Scientist: The binder covers two helices and their adjoining loops on the target, 1-(5-phosphoribosyl)-5-[(5-phosphoribosylamino)methylideneamino] imidazole-4-carboxamide isomerase from Clostridium acetobutylicum.

The target sequence is: MIILPAIDIKQGKCVRLYQGRFEKSSVVAESPALTAKSFENDGAKYIHVVDLDGALEGEIINLDAVKSIVQVTSVPIELGGGIRNIKVVEKLINIGVKRIILGTAALKDKEFTREAIKEYGKSIAVGIDAKDGYVAVNGWLNVSKINYIEFAKIMEDMGTEDIILTDISKDGTLKGPNFDMLKKLQENVNCNITASGGIKDLDDLIKLKEMNIYGAIVGKAIYSEKINLKEAIAVIEKR

The starting minibinder, 63 residues long, is: VSSVTFNQFADLLEQFEQRGLSGNLIRALRQFQRRFGLSDEEFDELFIEVVVAMREQAERRQQ

The two are predicted to dock like this:
């Protein structure tokens, strides 16, 4: 299992959100590039990056911060937030982003999503953000009537190999991941599943590894020092 | 930023990468910033310049 430390970018800075609420973001603490370098130094093999302004606005806002992360680290990064057309996907790949996360666009623009998966293959992941089993969009401001498992099957049928599943109710809470939600998804798709939201400690990561989850995105637990990233990588990413 | 400051920053960063020093990298680099009286802008420029140079040097060694 791969641990992906998270960088959430708002107004060019690393921030932390509570349950995806922008108005409740707690700390604008640090440079995204410095944070990414620190994660590399701790042994991270992949970094999860979200442009929070981009997710809200529906277009890439924090491109300069993303570029600075790519400049200062050799660790692959994945990026989500506001990515809605193939020209933007191409630009981000050319900058050095390793994996592009389609969230709202995957629900609202299936033709773009199909094209992106067909053209860029393994460089495309689908982010499924769910509340009470229903897919949310527009930076989690709107909840659809679409079941998250049904949506994941549609994305797998398009050829996606990577799904990131977030339970919105768990994100930033440190109350543990939704293990039942992850297990039900595993039983219904064959693609790689990365868990996001609520991971609080090393025991949660061990449970996810025992479930054969492909990856785990960790945010607040690292920043609040509930998880030592270097130690967690050493325990979880043993080969 | 002077070549002396550049080299001292690079040495600090290398201690975390090559010698396996534990501790908070961010804290150490921010302490460096304060000690040398660097503005946030000067620090950010120095950090990027040093890290890019170190990566380029490492890439040449692989060839």
């Amino acid at each position: 299992m791969i641990i992906l430390p998270a960088i959430d970018i708002k107004q060019g800075k690393c921030v932390r959100l509570y349950q995806g609420r922008f108005e409740k973001s707690s700390v604008v603490a640090e440079s995204p590039a410095l944070t990414a370098k620190s994660f590399e130094n701790d042994g991270a093999k992949y970094i999860h990056v979200v442009d929070l302004d981009g997710a809200l606005e529906g277009e890439i806002i924090n491109l300069d911060a993303v570029k600075s992360i790519v400049q200062v680290t050799s660790v692959p990064i994945e990026l989500g937030g506001g990515i809605r057309n193939i020209k933007v996907v191409e630009k981000l790949i050319n900058i050095g982003v390793k994996r592009i996360i389609l969230g709202t666009a995957a629900l609202k623009d299936k033709e773009f999503t199909r094209e992106a998966i067909k053209e860029y293959g393994k460089s495309i992941a689908v982010g499924i953000d769910a509340k009470d089993g229903y897919v949310a969009v527009n930076g989690w401001l709107n909840v659809s009537k679409i079941n998250y498992i049904e949506f994941a099957k549609i994305m797998e049928d398009m050829g996606t190999e990577d799904i990131i599943l977030t339970d919105i109710s768990k994100d930033g809470t440190l109350k543990g991941p939704n293990f039942d939600m992850l297990k039900k998804l595993q039983e219904n798709v064959n693609c790689n599943i990365t868990a996001s939201g609520g991971i609080k400690d090393l025991d949660d990561l061990i449970k996810l590894k025992e479930m054969n989850i492909y990856g785990a995105i960790v945010g607040k637990a690292i920043y609040s020092e509930k998880i030592n990233l270097k130690e967690a990588i050493a325990v979880i990413e043993k080969r | 930023v002077s070549s002396v400051t550049f080299n001292q920053f690079a040495d600090l960063l290398e201690q975390f990468e090559q010698r396996g020093l534990s501790g908070n990298l961010i804290r150490a680099l921010r302490q460096f910033q304060r000690r040398f009286g660097l503005s946030d802008e000067e620090f950010d420029e120095l950090f990027i310049e040093v890290v890019v140079a170190m990566r380029e040097q490492a890439e040449r060694r692989q060839q």

Colleague: Every structure and binding effect here is a computational prediction, not a measurement. The target offers nonpolar L34 and V72, with charged E30 and K37 nearby. Each trial is compared with the parent, the best design so far.

Scientist: Is R30V+V51M good or bad for binding?

Colleague: Bad, by prediction, so the parent stays. The binder's R30 forms a salt bridge with target E30, and its V51 rests against target K37 and V72. The variant has no reliable placement, but valine cannot keep that bridge, and methionine may crowd the interface.

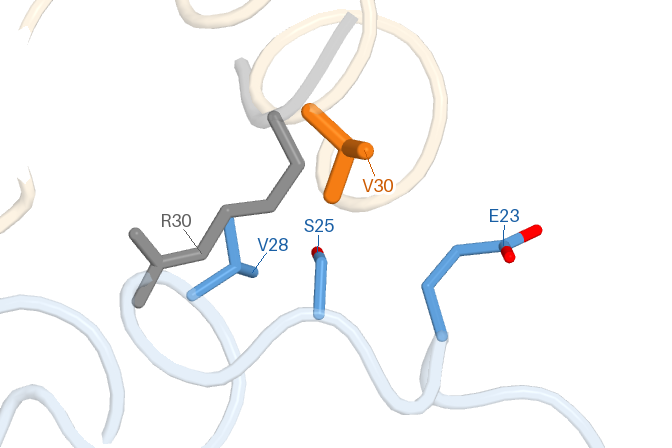
R30V near target E23, S25 and V28, with the old binder laid onto the new pose, the old side chain gray, the new orange and target residues blue. Dashes in these pictures mark polar contacts in a single prediction; the discussion ignores those that don't recur across predictions.

Scientist: Is T5I+I48V+V52A likely to make the binder stickier?

Colleague: No, predicted binding is about unchanged, and the parent stays. Binder T5 has no steady contact, while I48 and V52 only graze the surface around target Q71. Perhaps little is at stake there, though the new pose is uncertain.

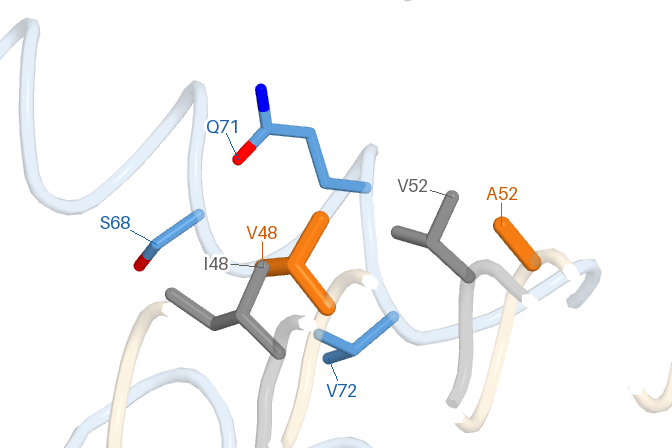
I48V+V52A with target S68, Q71 and V72.

Scientist: Does L13Y+L25N+F47V make the binder less effective?

Colleague: Yes, it is predicted to bind less well and is dropped. All three original side chains lie against target K37, and binder F47 also covers target A33, L34 and V72. Polar asparagine and smaller valine plausibly erode that nonpolar packing, but there is no dependable pose to confirm it.

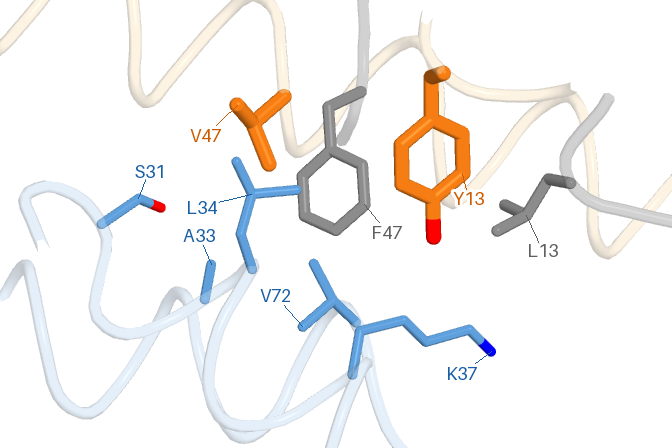
F47V+L13Y with target S31, A33, L34, K37 and V72.

Scientist: Is it correct that R55K+E56R outperforms the parent?

Colleague: No, computed performance is on par, so neither replacement is kept. Like arginine, lysine at binder position 55 hydrogen-bonds to the backbone of target V70, Q71 and T73, suggesting that either positive donor serves. Position 56 makes no steady contact before or after.

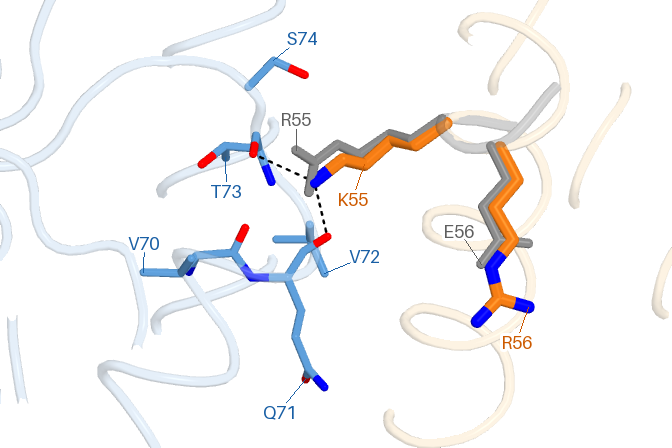
R55K+E56R with target V70 through S74.

Scientist: Is E17Q+G20Q+F43W a stronger binder than the parent?

Colleague: No, it is modelled as weaker and set aside. Binder E17 pairs with target K37, G20 skims target K230, and F43 leans on target L34. Losing the charge or enlarging the ring could hurt, but the new contacts are unresolved.

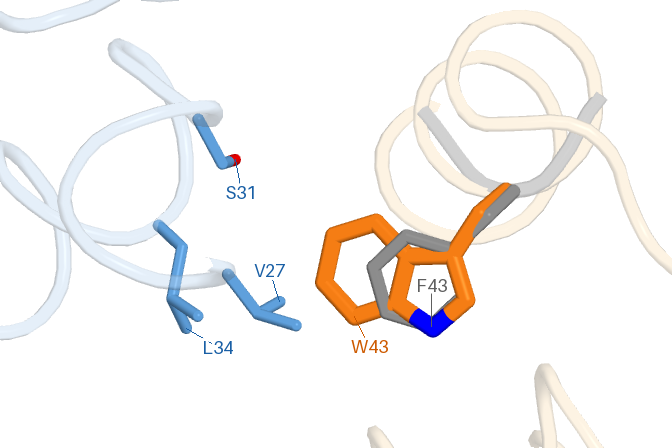
F43W near target V27, S31 and L34, with the old binder laid onto the new pose.

Scientist: Good or bad for binding: I26N+I48L?

Colleague: Predicted to be bad, so the parent stands. Binder I26 sits against target E30, L34 and S38, whereas I48 is peripheral. I suspect the loss of isoleucine's nonpolar surface, although the variant cannot be placed with confidence.

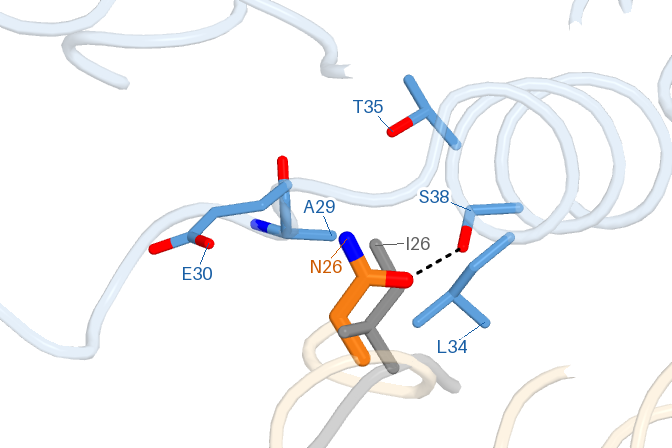
I26N with target A29, E30, L34, T35 and S38.

Scientist: Is F16H+I26Q likely to make it stickier?

Colleague: No, it is expected to be less sticky and is discarded. Binder F16 only brushes target N41, while glutamine puts another polar group where I26 meets target L34. That may be the cost, but the pose is uncertain and histidine could contribute.

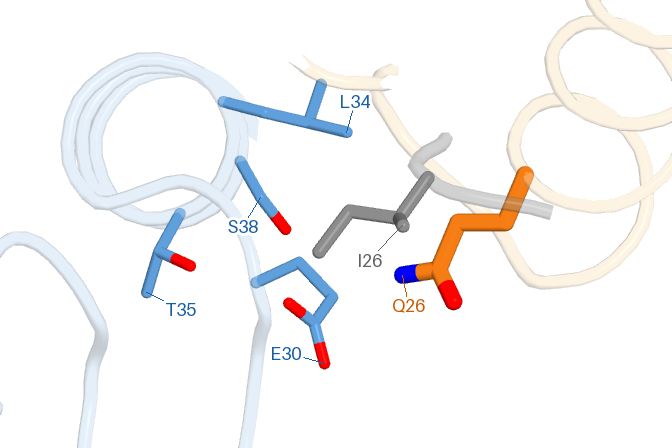
I26Q with target E30, L34, T35 and S38.

Scientist: Does D44E+E56R+A58K render the binder less effective?

Colleague: No, more effective in the prediction, and it becomes the parent. Binder D44 has no steady partner, but E44, one carbon longer, hydrogen-bonds to target S31. Positions 56 and 58 still make no steady contact, and binder L25 loses its contact with target N41. The extra reach is a plausible explanation, though this trial does not isolate it.

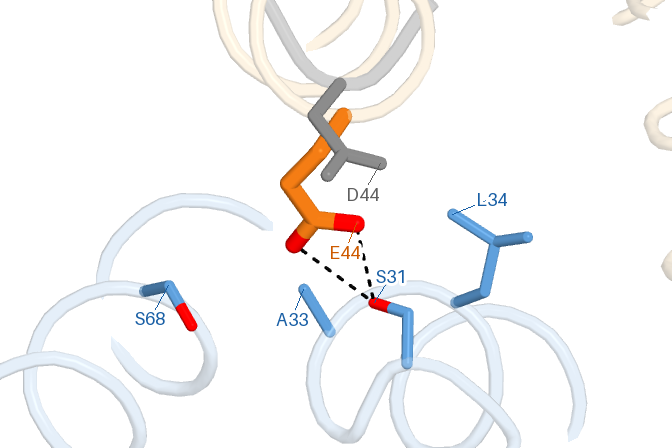
D44E with target S31, A33, L34 and S68.

Scientist: Is it correct that E14D+E17L+I26L outperforms this new parent?

Colleague: No, it is predicted to underperform, and the parent stays. Binder E14 has no lasting contact, E17L removes the salt bridge to target K37, and I26L reshapes a side chain lying on target L34. Without a trustworthy pose, the contacts cannot apportion the loss.

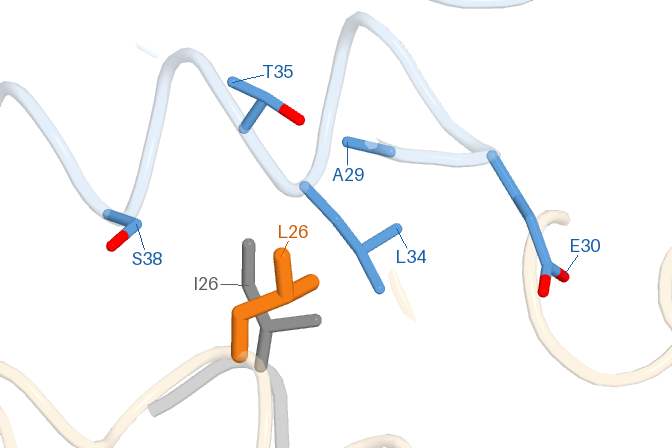
I26L with target A29, E30, L34, T35 and S38.

Scientist: Is E44W+V51L a stronger binder?

Colleague: No, it is computed to be far weaker and is rejected. It gives up the glutamate bonded to target S31 and adds bulk where binder V51 meets target K37 and V72. Crowding at either site is conceivable, though no clear binding arrangement emerges.

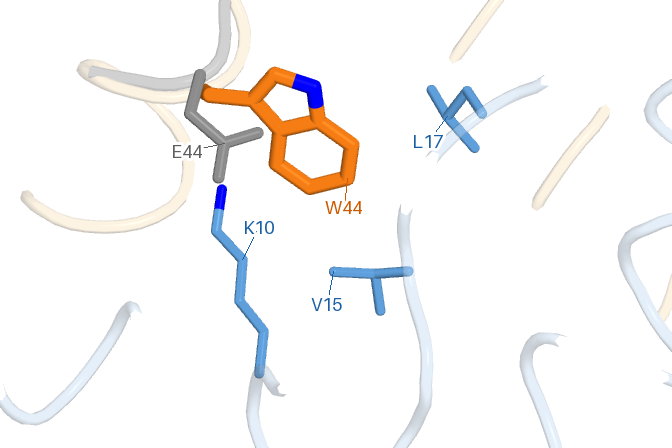
E44W near target K10, V15 and L17, with the old binder laid onto the new pose.

Scientist: Is V51A+R55K good or bad for binding?

Colleague: Good, by prediction, and both carry forward. Binder A51 keeps target V72 but releases K37, which binder L13 now touches. At binder position 55, backbone hydrogen bonds shift from target V70 and Q71 to V70 and T73, and lysine also rests against T73. Since R55K appears in an earlier neutral trial, and both larger residues at 51 appear in losing ones, a small side chain there may let the helix settle better.

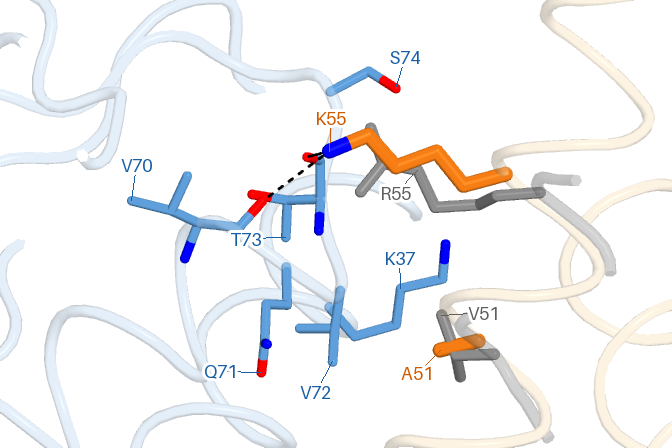
V51A+R55K with target K37 and V70 through S74.

Scientist: Is I26L+Q57E likely to make it stickier?

Colleague: No, the prediction is less sticky, so the parent holds. Binder L26 keeps target E30 and L34 but trades S38 for Y18, while position 57 has no steady partner. Binder G23 and R27 gain hydrogen bonds to target Q19, and L13 leaves target K37. Leucine's different branching may shift the binder unfavorably despite the added bonds.

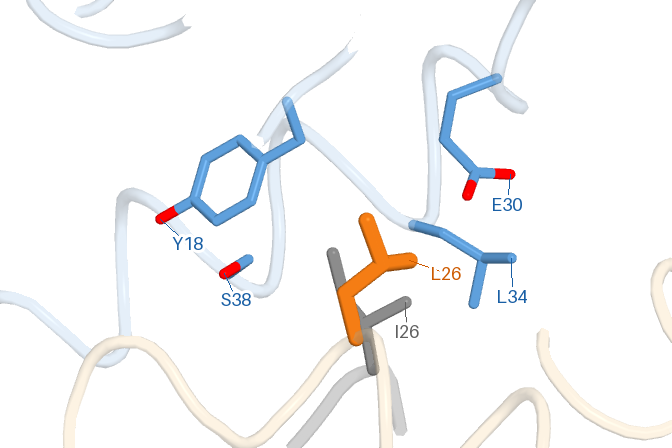
I26L with target Y18, E30, L34 and S38.

Scientist: Does S22K+I26L make the binder less effective?

Colleague: Yes, modelled binding worsens, and neither is kept. Binder position 22 loses its hydrogen bond to target D42, and position 26 retains only target L34. The bridge from binder R30 to target E30 also goes, and a new one from R27 to target E225 apparently fails to compensate.

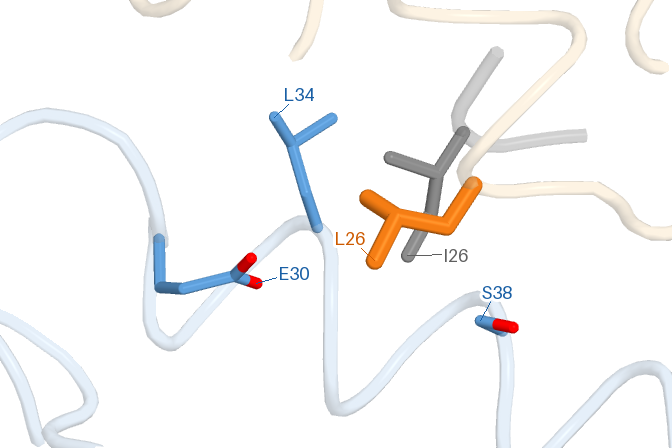
I26L with target E30, L34 and S38.

Scientist: Is it correct that S22P+F47L outperforms the parent?

Colleague: No, they are predicted to be on par, so the parent remains. Proline also gives up target D42, and binder L47 keeps target A33 and L34 but loses K37 and V72. New packing may offset this: binder L25, R30 and I48 meet target N41, L34 and Q71, respectively.

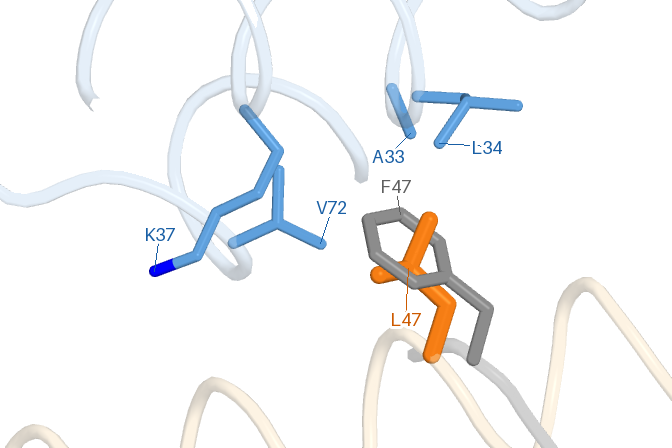
F47L with target A33, L34, K37 and V72.

Scientist: Is E17L+Q57E a stronger binder than the parent?

Colleague: Yes, it is predicted to be stronger, and both are kept. Binder E17 bridges to target K37 but sits near the like charge of target E40. Leucine instead nestles against target K37 and N41, while binder L13 and L25 leave K37 and position 57 stays without a steady contact. Packing and relief of repulsion may outweigh the lost bridge. Each replacement also appears in a losing trial with I26L, which casts further suspicion on I26L.

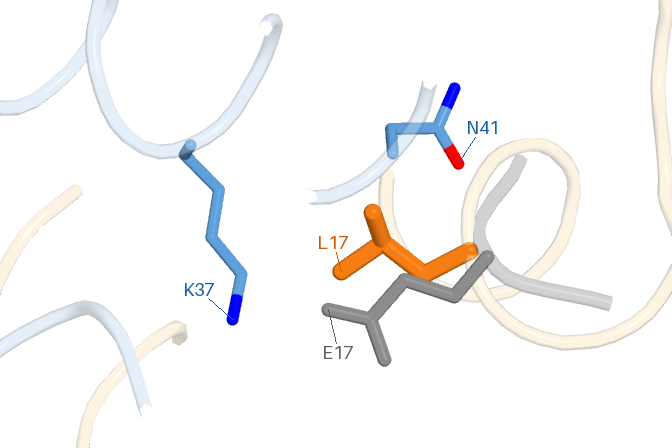
E17L with target K37 and N41.

Scientist: Which design is best overall?

Colleague: The one carrying E17L+D44E+V51A+R55K+E56R+Q57E+A58K. It is predicted to bind far better than the start, with moderate confidence in its interface.

Its sequence is: VSSVTFNQFADLLEQFLQRGLSGNLIRALRQFQRRFGLSDEEFEELFIEVAVAMKREKERRQQ

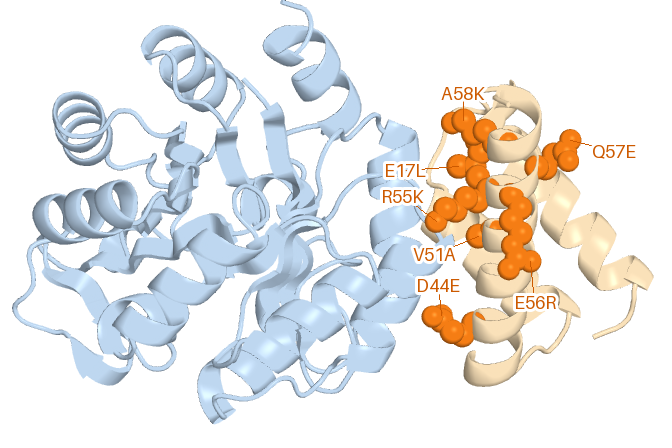
The whole final complex, with the target pale blue, the binder pale orange and side chains that differ from the start as orange spheres.

Scientist: So what does this target want from a binder?

Colleague: The predictions favor a nonpolar center: binder I26, F43 and F47 over target L34, with F47, I48 and a small A51 against target V72, and L17 along target K37. Around it they favor polar side chains with reach: binder R30 to target E30, E44 to target S31, and lysine or arginine at 55 to the backbone of target V70, Q71 and T73.

Because the replacements come in groups, these preferences are inferences. Leucine seems tolerable at binder position 47, whereas valine appears only in a losing design. The predictions also argue against tryptophan at 43 or 44, extra bulk at 51 and, most consistently, exchanging I26 for a polar residue or even leucine.